A single arginine is the only positively charged residue at this site on peptidyl-tRNA hydrolase, where acidic side chains flank a hydrophobic, largely helical surface. The binder is a nanobody. All structures and outcomes described here are computed predictions, untested by experiment.

Target sequence: MTRESNPDKLYIAVRADIAPGLQTAQACHAAFQFYHEHPELTREWIRTSNFIVIVNVENEEQLITLATDARLGEGLAVSMVNEPDLGDEYTAIAIEAGETASALCASFPLCLRNAFTY

Starting nanobody: EVQLVESGGGVVQPGGSLRLSCAASGFSIRLYLMYWYRQAAGIERELIASITGGGRTKYVDSVKGRFTISRDNSENTMYLQMNSLRAEDTGLYYCAAYGIPRGSPSGEGIGYWGQGTLVTVSS

Predicted structure:
Amino acid sequence: MTRESNPDKLYIAVRADIAPGLQTAQACHAAFQFYHEHPELTREWIRTSNFIVIVNVENEEQLITLATDARLGEGLAVSMVNEPDLGDEYTAIAIEAGETASALCASFPLCLRNAFTY
Amino acid sequence: EVQLVESGGGVVQPGGSLRLSCAASGFSIRLYLMYWYRQAAGIERELIASITGGGRTKYVDSVKGRFTISRDNSENTMYLQMNSLRAEDTGLYYCAAYGIPRGSPSGEGIGYWGQGTLVTVSS
């Protein structure tokens, strides 16, 4: 019996302190950067899951803290996006899919959850 | 420029306690993972405890329940509270920091090491 219970989700974290359109673009850049840097991991994830969750972090400091925790603390593959038009600040990250990534991201809200309130 | 300086080591009897400090200068520890390692004579340096920027801690089994790692970002200092010390805890204790610097296009980590503080547990 196969256990296709809970597909491993690729988490993308994006800064909430940039415009919604830029948040969307930076999430895409993070996904492409992750495939570029980790093509075998990405192909396997596509084959077995292909689920993406995009979350917000408040600012660059929170983004770096999450990236450091994931990459350096937990040994996960993490891709980071710099934006030259924002002084090379980090704007988004993509984190290797798995239960560890889900646990690290569990407390963050979904991206753009209030985009349609007005 | 960038320095990590350990302090608080010394000679203590078995069952005793020590509190080590690791003061950072030239960078802020806020965004960094902080680590304590130890090295006994003739043995490779071993990781014993770590703490994330968000405060999540990990320990090797041999120190669990006896050692507590903590950080105070406002003082730019990390600590190791060592209780119920044993002879096997004797060694040179190092702090280390590893983080991703702002403005790095590659996002690669950078690490810093202290020079160590000696802990001797003997009667």

Mutations always refer to the binder, and each design is built on and compared with the current lead, initially the starting nanobody.

Design 1 combines G53I and R56S in CDR2. Gly53 has no stable contact, while Arg56 forms salt bridges with target Asp69 and Glu74. The predicted result is an improvement, and this becomes the current lead. Ile53 rests against target Thr65 and Thr68, and Ser56 has no lasting partner. The added packing may outweigh the lost salt bridges, although neither mutation is tested alone.

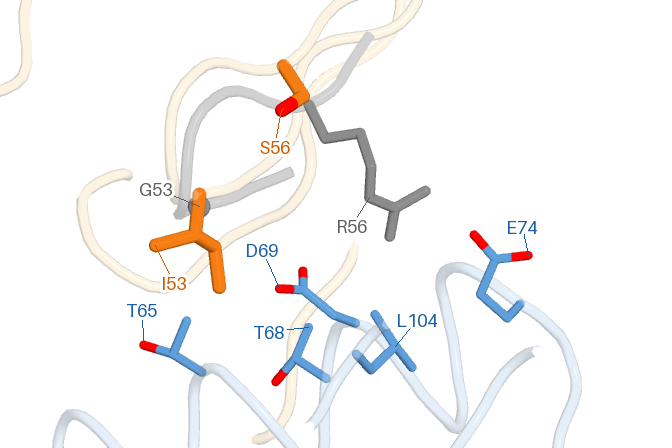
G53I and R56S near target Thr65, Thr68, Asp69 and Glu74, with old side chains gray, new ones orange and target residues blue. Only one of the repeated predictions is pictured each time, with dashes for its possible hydrogen bonds; the discussion ignores those that don't recur across predictions.

Design 2 pairs L31T in CDR1 with G103V in CDR3. Leu31 lies against target Glu61 and Ile64, and Gly103 grazes Asp88 and Tyr90. Predicted binding falls sharply. No reliable binding arrangement emerges, possibly because threonine offers less hydrophobic surface or valine restricts the loop.

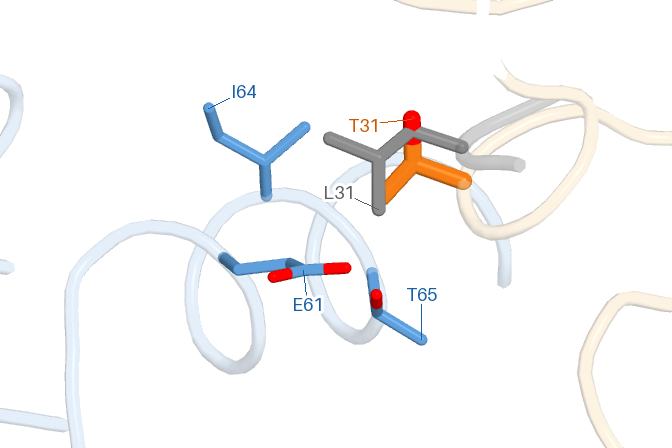
L31T beside target Glu61, Ile64 and Thr65.

Design 3 introduces G99R at a CDR3 glycine that brushes target Thr68 and Leu72. The mutation is predicted to be inconsequential, and the lead stands. Arg99 only skims target Ile64, Thr68 and Leu72, which suggests that the long side chain finds little to hold.

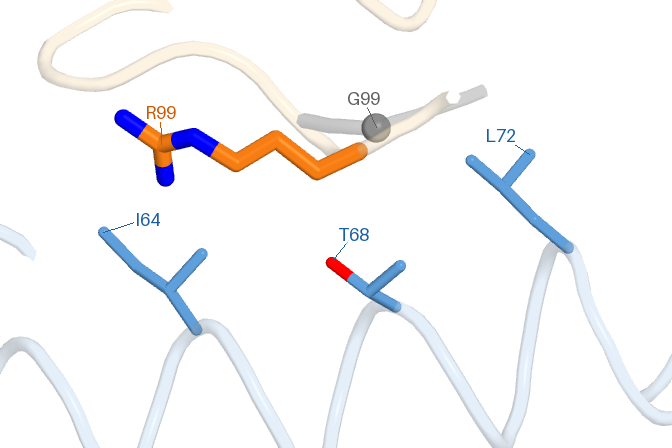
G99R with target Ile64, Thr68 and Leu72.

Design 4 carries S28T, L33I, I53S and G109L. In CDR1, Ser28 has no stable contact and Leu33 meets target Thr68 and Leu72. Ile53 covers target Thr65 and Thr68, while Gly109 in CDR3 grazes Leu72. This binder is expected to bind less strongly and is dropped. Ile33 keeps the same partners, Leu109 reaches target Leu72, and Ser53 trades Thr68 packing for hydrogen bonds to Asp69. That trade may be unfavorable, but it is not isolated.

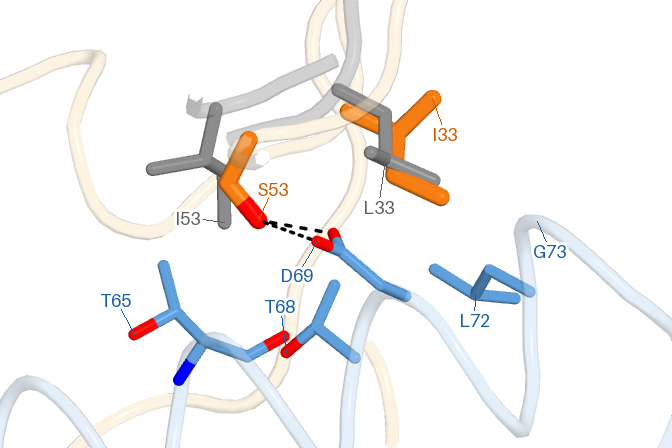
L33I and I53S near target Thr65, Thr68, Asp69 and Leu72.

Design 5 combines K58Y, Y98E, R102S and S106G. Lys58 in CDR2 has no steady partner. In CDR3, Tyr98 contacts target Leu72, Arg102 forms salt bridges with Glu60 and Glu61, and Ser106 makes a backbone hydrogen bond to Arg71. Modelled affinity is far lower than the current lead's. The complex is too uncertain to interpret, though losing a positive charge and adding a negative one plausibly suits this acidic site poorly.

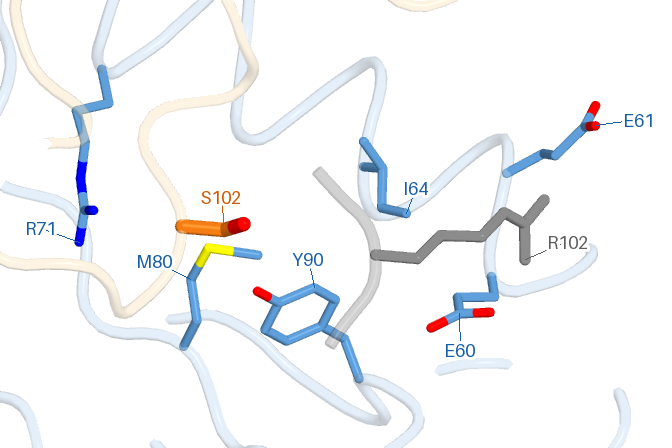
R102S laid onto the earlier design's pose, near target Glu60, Glu61 and Ile64.

Design 6 applies L33K to the leucine resting on target Thr68 and Leu72. The mutation greatly reduces predicted binding. The nanobody cannot be placed with confidence, perhaps because a charged amine is costly to bury beside the target's leucine.

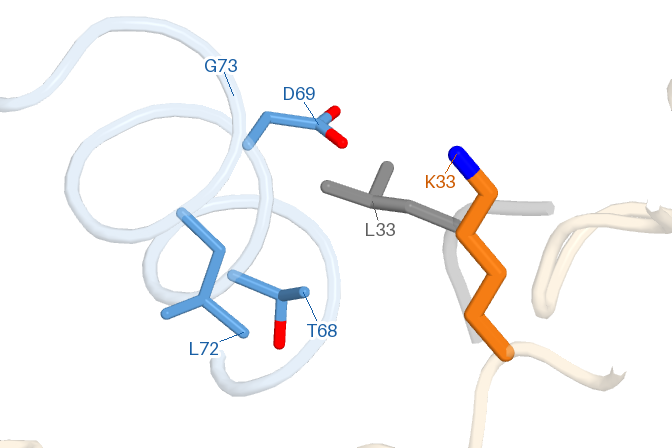
L33K with target Thr68, Asp69, Leu72 and Gly73.

Design 7 makes R102Y, replacing the arginine paired with target Glu60 and Glu61. The prediction is a large setback, with no dependable complex. Tyrosine retains bulk but lacks charge, so the salt bridges probably help anchor CDR3.

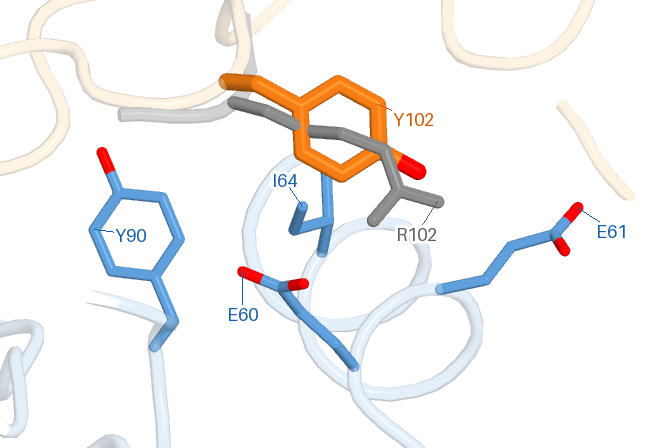
R102Y near target Glu60, Glu61, Ile64 and Tyr90.

Design 8 places L31H where leucine contacts target Glu61 and Ile64. Computed binding goes down steeply, and the binder's position becomes uncertain. Histidine, like the earlier threonine, is more polar than leucine, suggesting a need for an aliphatic contact here.

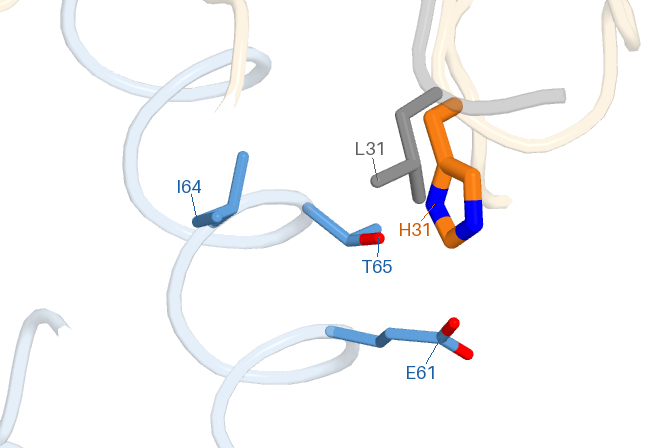
L31H beside target Glu61, Ile64 and Thr65.

Design 9 joins I53S and G99N. Ile53 sits on target Thr65 and Thr68, and Gly99 lightly touches Thr68 and Leu72. The pair is predicted to harm binding. Ser53 hydrogen-bonds to target Asp69 and Asn99 meets Ile64 and Thr68, but binder Leu31 and Ile100 lose some packing. The new contacts apparently fail to repay the hydrophobic ones lost.

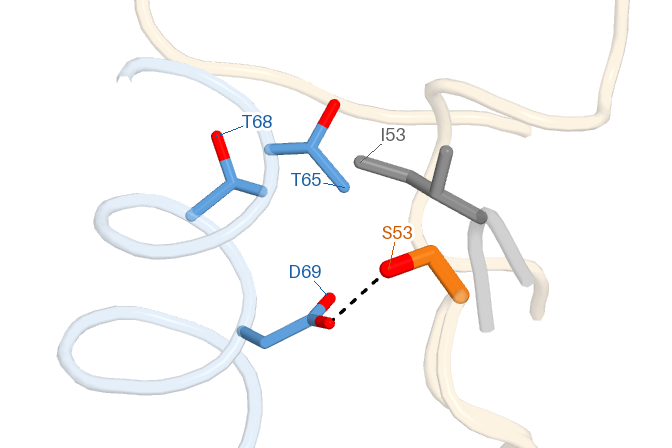
I53S with target Thr65, Thr68 and Asp69.

Design 10 carries S28T, I53S, S56R and P101G. Ser28 and Ser56 lack stable contacts, Ile53 covers target Thr65 and Thr68, and Pro101 in CDR3 has a backbone hydrogen bond to Tyr90. The variant is expected to bind much less strongly. No trustworthy structure results; reduced packing and a more flexible CDR3 are both possible causes.

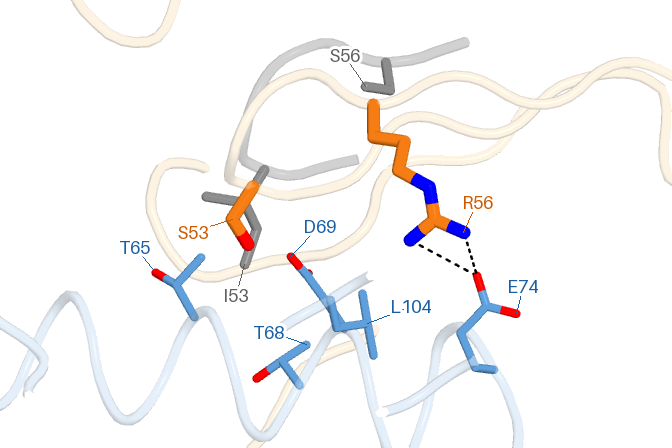
I53S and S56R near target Thr65, Thr68, Asp69 and Glu74.

Design 11 pairs Y98D with R102N. Tyr98 leans on target Leu72, and Arg102 bridges to Glu60 and Glu61. Against the current lead, predicted affinity is far lower. New contacts cannot be assigned, but the shift toward negative charge resembles design 5 and may be similarly unsuitable.

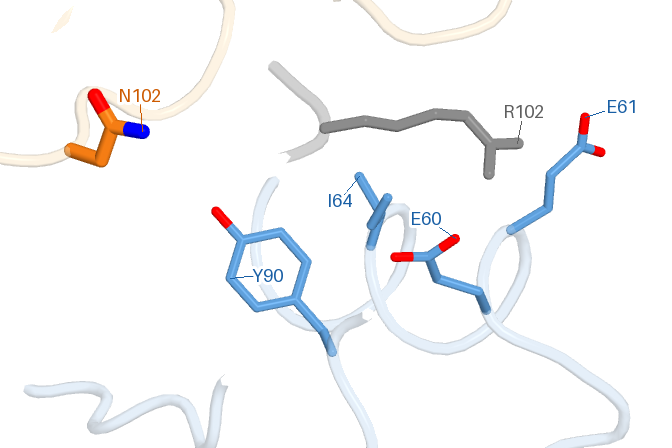
R102N laid onto the earlier design's pose, with target Glu60, Glu61, Ile64 and Tyr90.

Design 12 combines R30K, I100P, R102P and G109L. Arg30 in CDR1 pairs with target Glu61, and Arg102 with Glu60 and Glu61. Ile100 nestles among target Ala67, Thr68, Leu72, Met80 and Tyr90, while Gly109 grazes Leu72. Together the mutations severely reduce modelled binding and leave no credible pose. The prolines remove prominent interface side chains and may also distort CDR3.

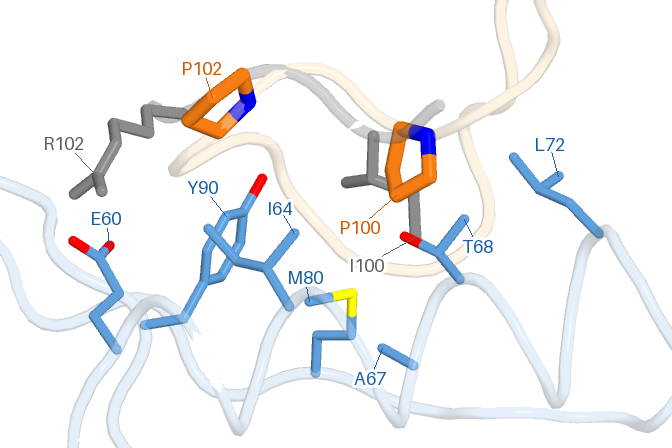
I100P and R102P laid onto the earlier design's pose, near target Glu60, Ala67, Met80 and Tyr90.

Design 13 makes L33G, deleting the side chain that contacts target Thr68 and Leu72. The computed outcome is an improvement, and this becomes the current lead. Gly33 hardly reaches the target, but binder Tyr35 now meets Leu72, while binder Thr52 and the Ile53 backbone engage Asp69. Removing bulk may let these neighbors settle closer, which lysine would not allow.

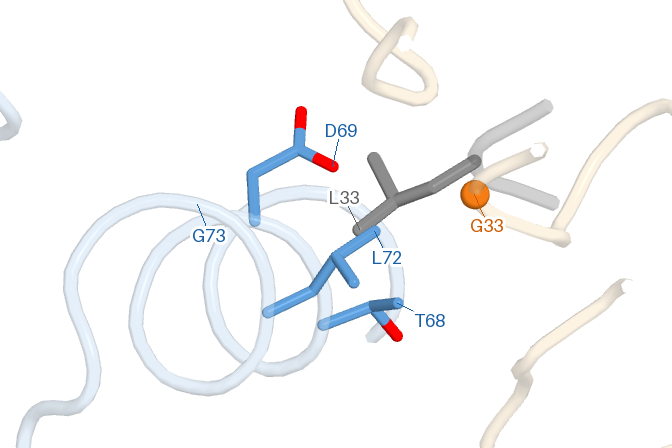
L33G with target Thr68, Asp69, Leu72 and Gly73.

Design 14 joins I53S and P105R. Ile53 now contacts target Thr65, Thr68 and Asp69, and Pro105 in CDR3 brushes Asn82. Predicted binding drops sharply. Ser53 hydrogen-bonds to target Asp69 and Arg105 forms a salt bridge with Asp88, but the isoleucine packing disappears, as do backbone hydrogen bonds from binder positions 53 and 54. A loosened CDR2 is a plausible contributor.

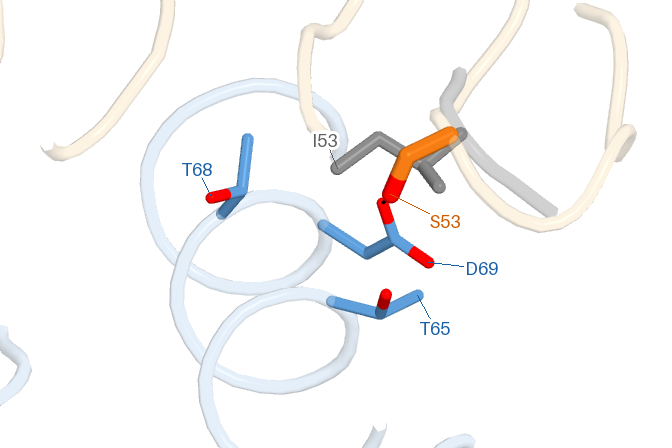
I53S beside target Thr65, Thr68 and Asp69.

Design 15 tests G109L alone, at a glycine now skimming target Arg71. The mutation is predicted to be harmful and is not kept. Leu109 lies against target Arg71 and Leu72, while binder Ile100 loses Arg71 and binder Tyr98 loses Thr68. The leucine may gain its contacts at the expense of existing ones.

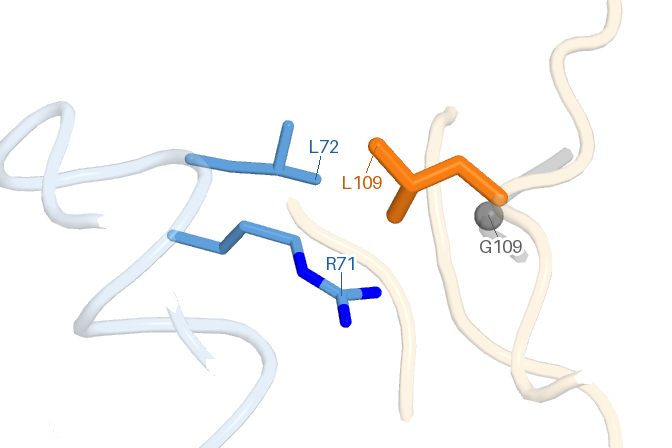
G109L with target Arg71 and Leu72.

Design 16 makes S28T at a position without stable target contact. The binder is expected to bind about as strongly, so the lead is unchanged. Thr28 likewise finds no partner, consistent with a conservative change outside the interface.

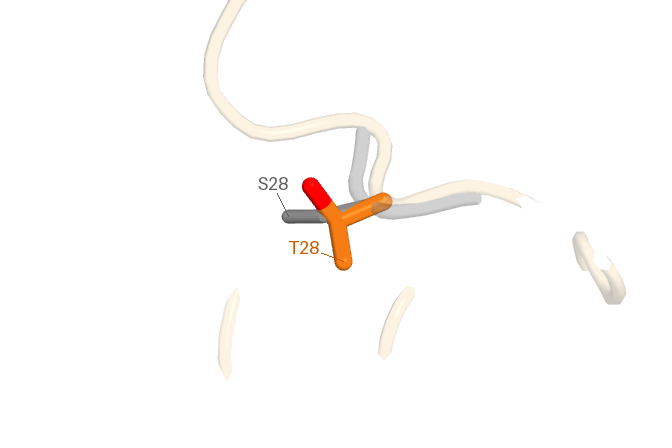
S28T, with no target residue close enough to be drawn.

Design 17 carries S28T, G99R, P105S and G109L. Ser28 has no steady partner, while Gly99, Pro105 and Gly109 only graze target Thr68, Asn82 and Arg71, respectively. Modelled affinity is higher, and all four mutations pass into the current lead. Leu109 contacts target Leu72, Arg99 touches the target only lightly, and Thr28 and Ser105 make no lasting contact. Elsewhere, binder Thr52 reaches target Gly73, Ser56 hydrogen-bonds to Glu74, and Ile100 gains a backbone hydrogen bond to Thr68. Three of these mutations bring no gain singly and P105S is never isolated, so the benefit could come from that mutation or from the combination.

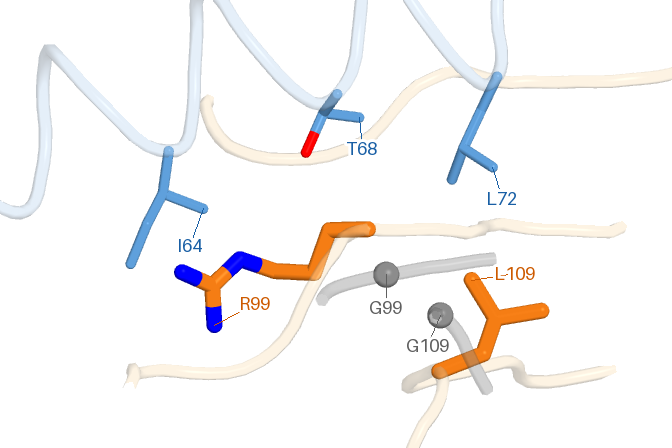
G99R and G109L near target Ile64, Thr68 and Leu72.

Design 18 combines Y35V, R99N, I100N and G103M. Tyr35 brushes target Leu72 and Gly73, and Arg99 skims Ile64, Thr68 and Leu72. Ile100 sits among target Ala67, Thr68, Arg71, Leu72 and Met80, and Gly103 makes a backbone hydrogen bond to Glu60. The set greatly reduces predicted binding, and no reliable complex forms. A polar asparagine in place of Ile100 is a likely liability, although the other mutations may contribute.

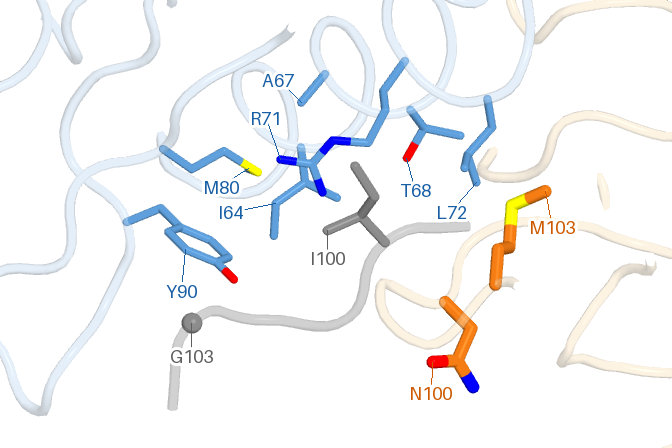
I100N and G103M laid onto the earlier design's pose, near target Ala67, Thr68, Arg71, Leu72 and Met80.

Design 17 is the best overall and is predicted to be far better than the starting nanobody. It carries S28T, L33G, G53I, R56S, G99R, P105S and G109L, and its interface is modelled with confidence.

Final sequence: EVQLVESGGGVVQPGGSLRLSCAASGFTIRLYGMYWYRQAAGIERELIASITIGGSTKYVDSVKGRFTISRDNSENTMYLQMNSLRAEDTGLYYCAAYRIPRGSSSGELIGYWGQGTLVTVSS

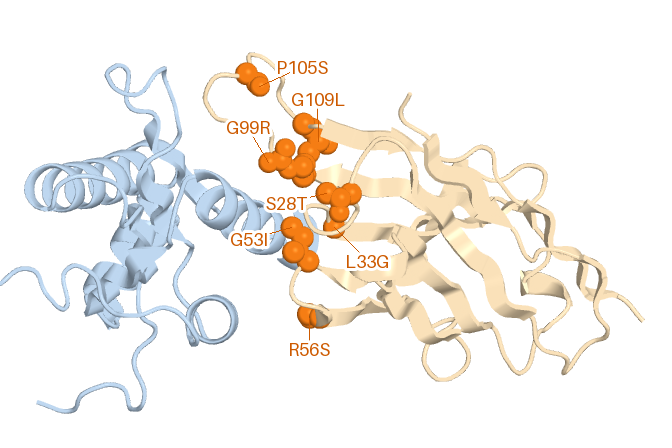
The whole final complex, with the target pale blue, the binder pale orange and side chains that differ from the start as orange spheres.

The predictions favor a binder with aliphatic side chains on the target's helical surface and positive charges at its acidic edges. Binder Ile100 occupies the patch around target Ala67, Leu72 and Met80, Ile53 covers Thr65, Thr68 and Asp69, and Leu31 rests on Glu61. Binder Arg102, Arg30 and Lys58 pair with target Glu60, Glu61 and Glu74, respectively, while backbone hydrogen bonds tie CDR2 to Asp69. Single mutations give the clearest support for arginine at binder position 102, leucine at 31 and glycine at 33. Leucine at 109 appears in an improved design only alongside other changes.

The predictions disfavor polar replacements for Leu31, lysine at 33 and loss of Arg102. Serine at 53, acidic residues at 98, and proline or asparagine at 100 also appear only in poorer designs, though always with other mutations. In these models, an extra hydrogen bond or salt bridge does not appear to make up for lost hydrophobic packing.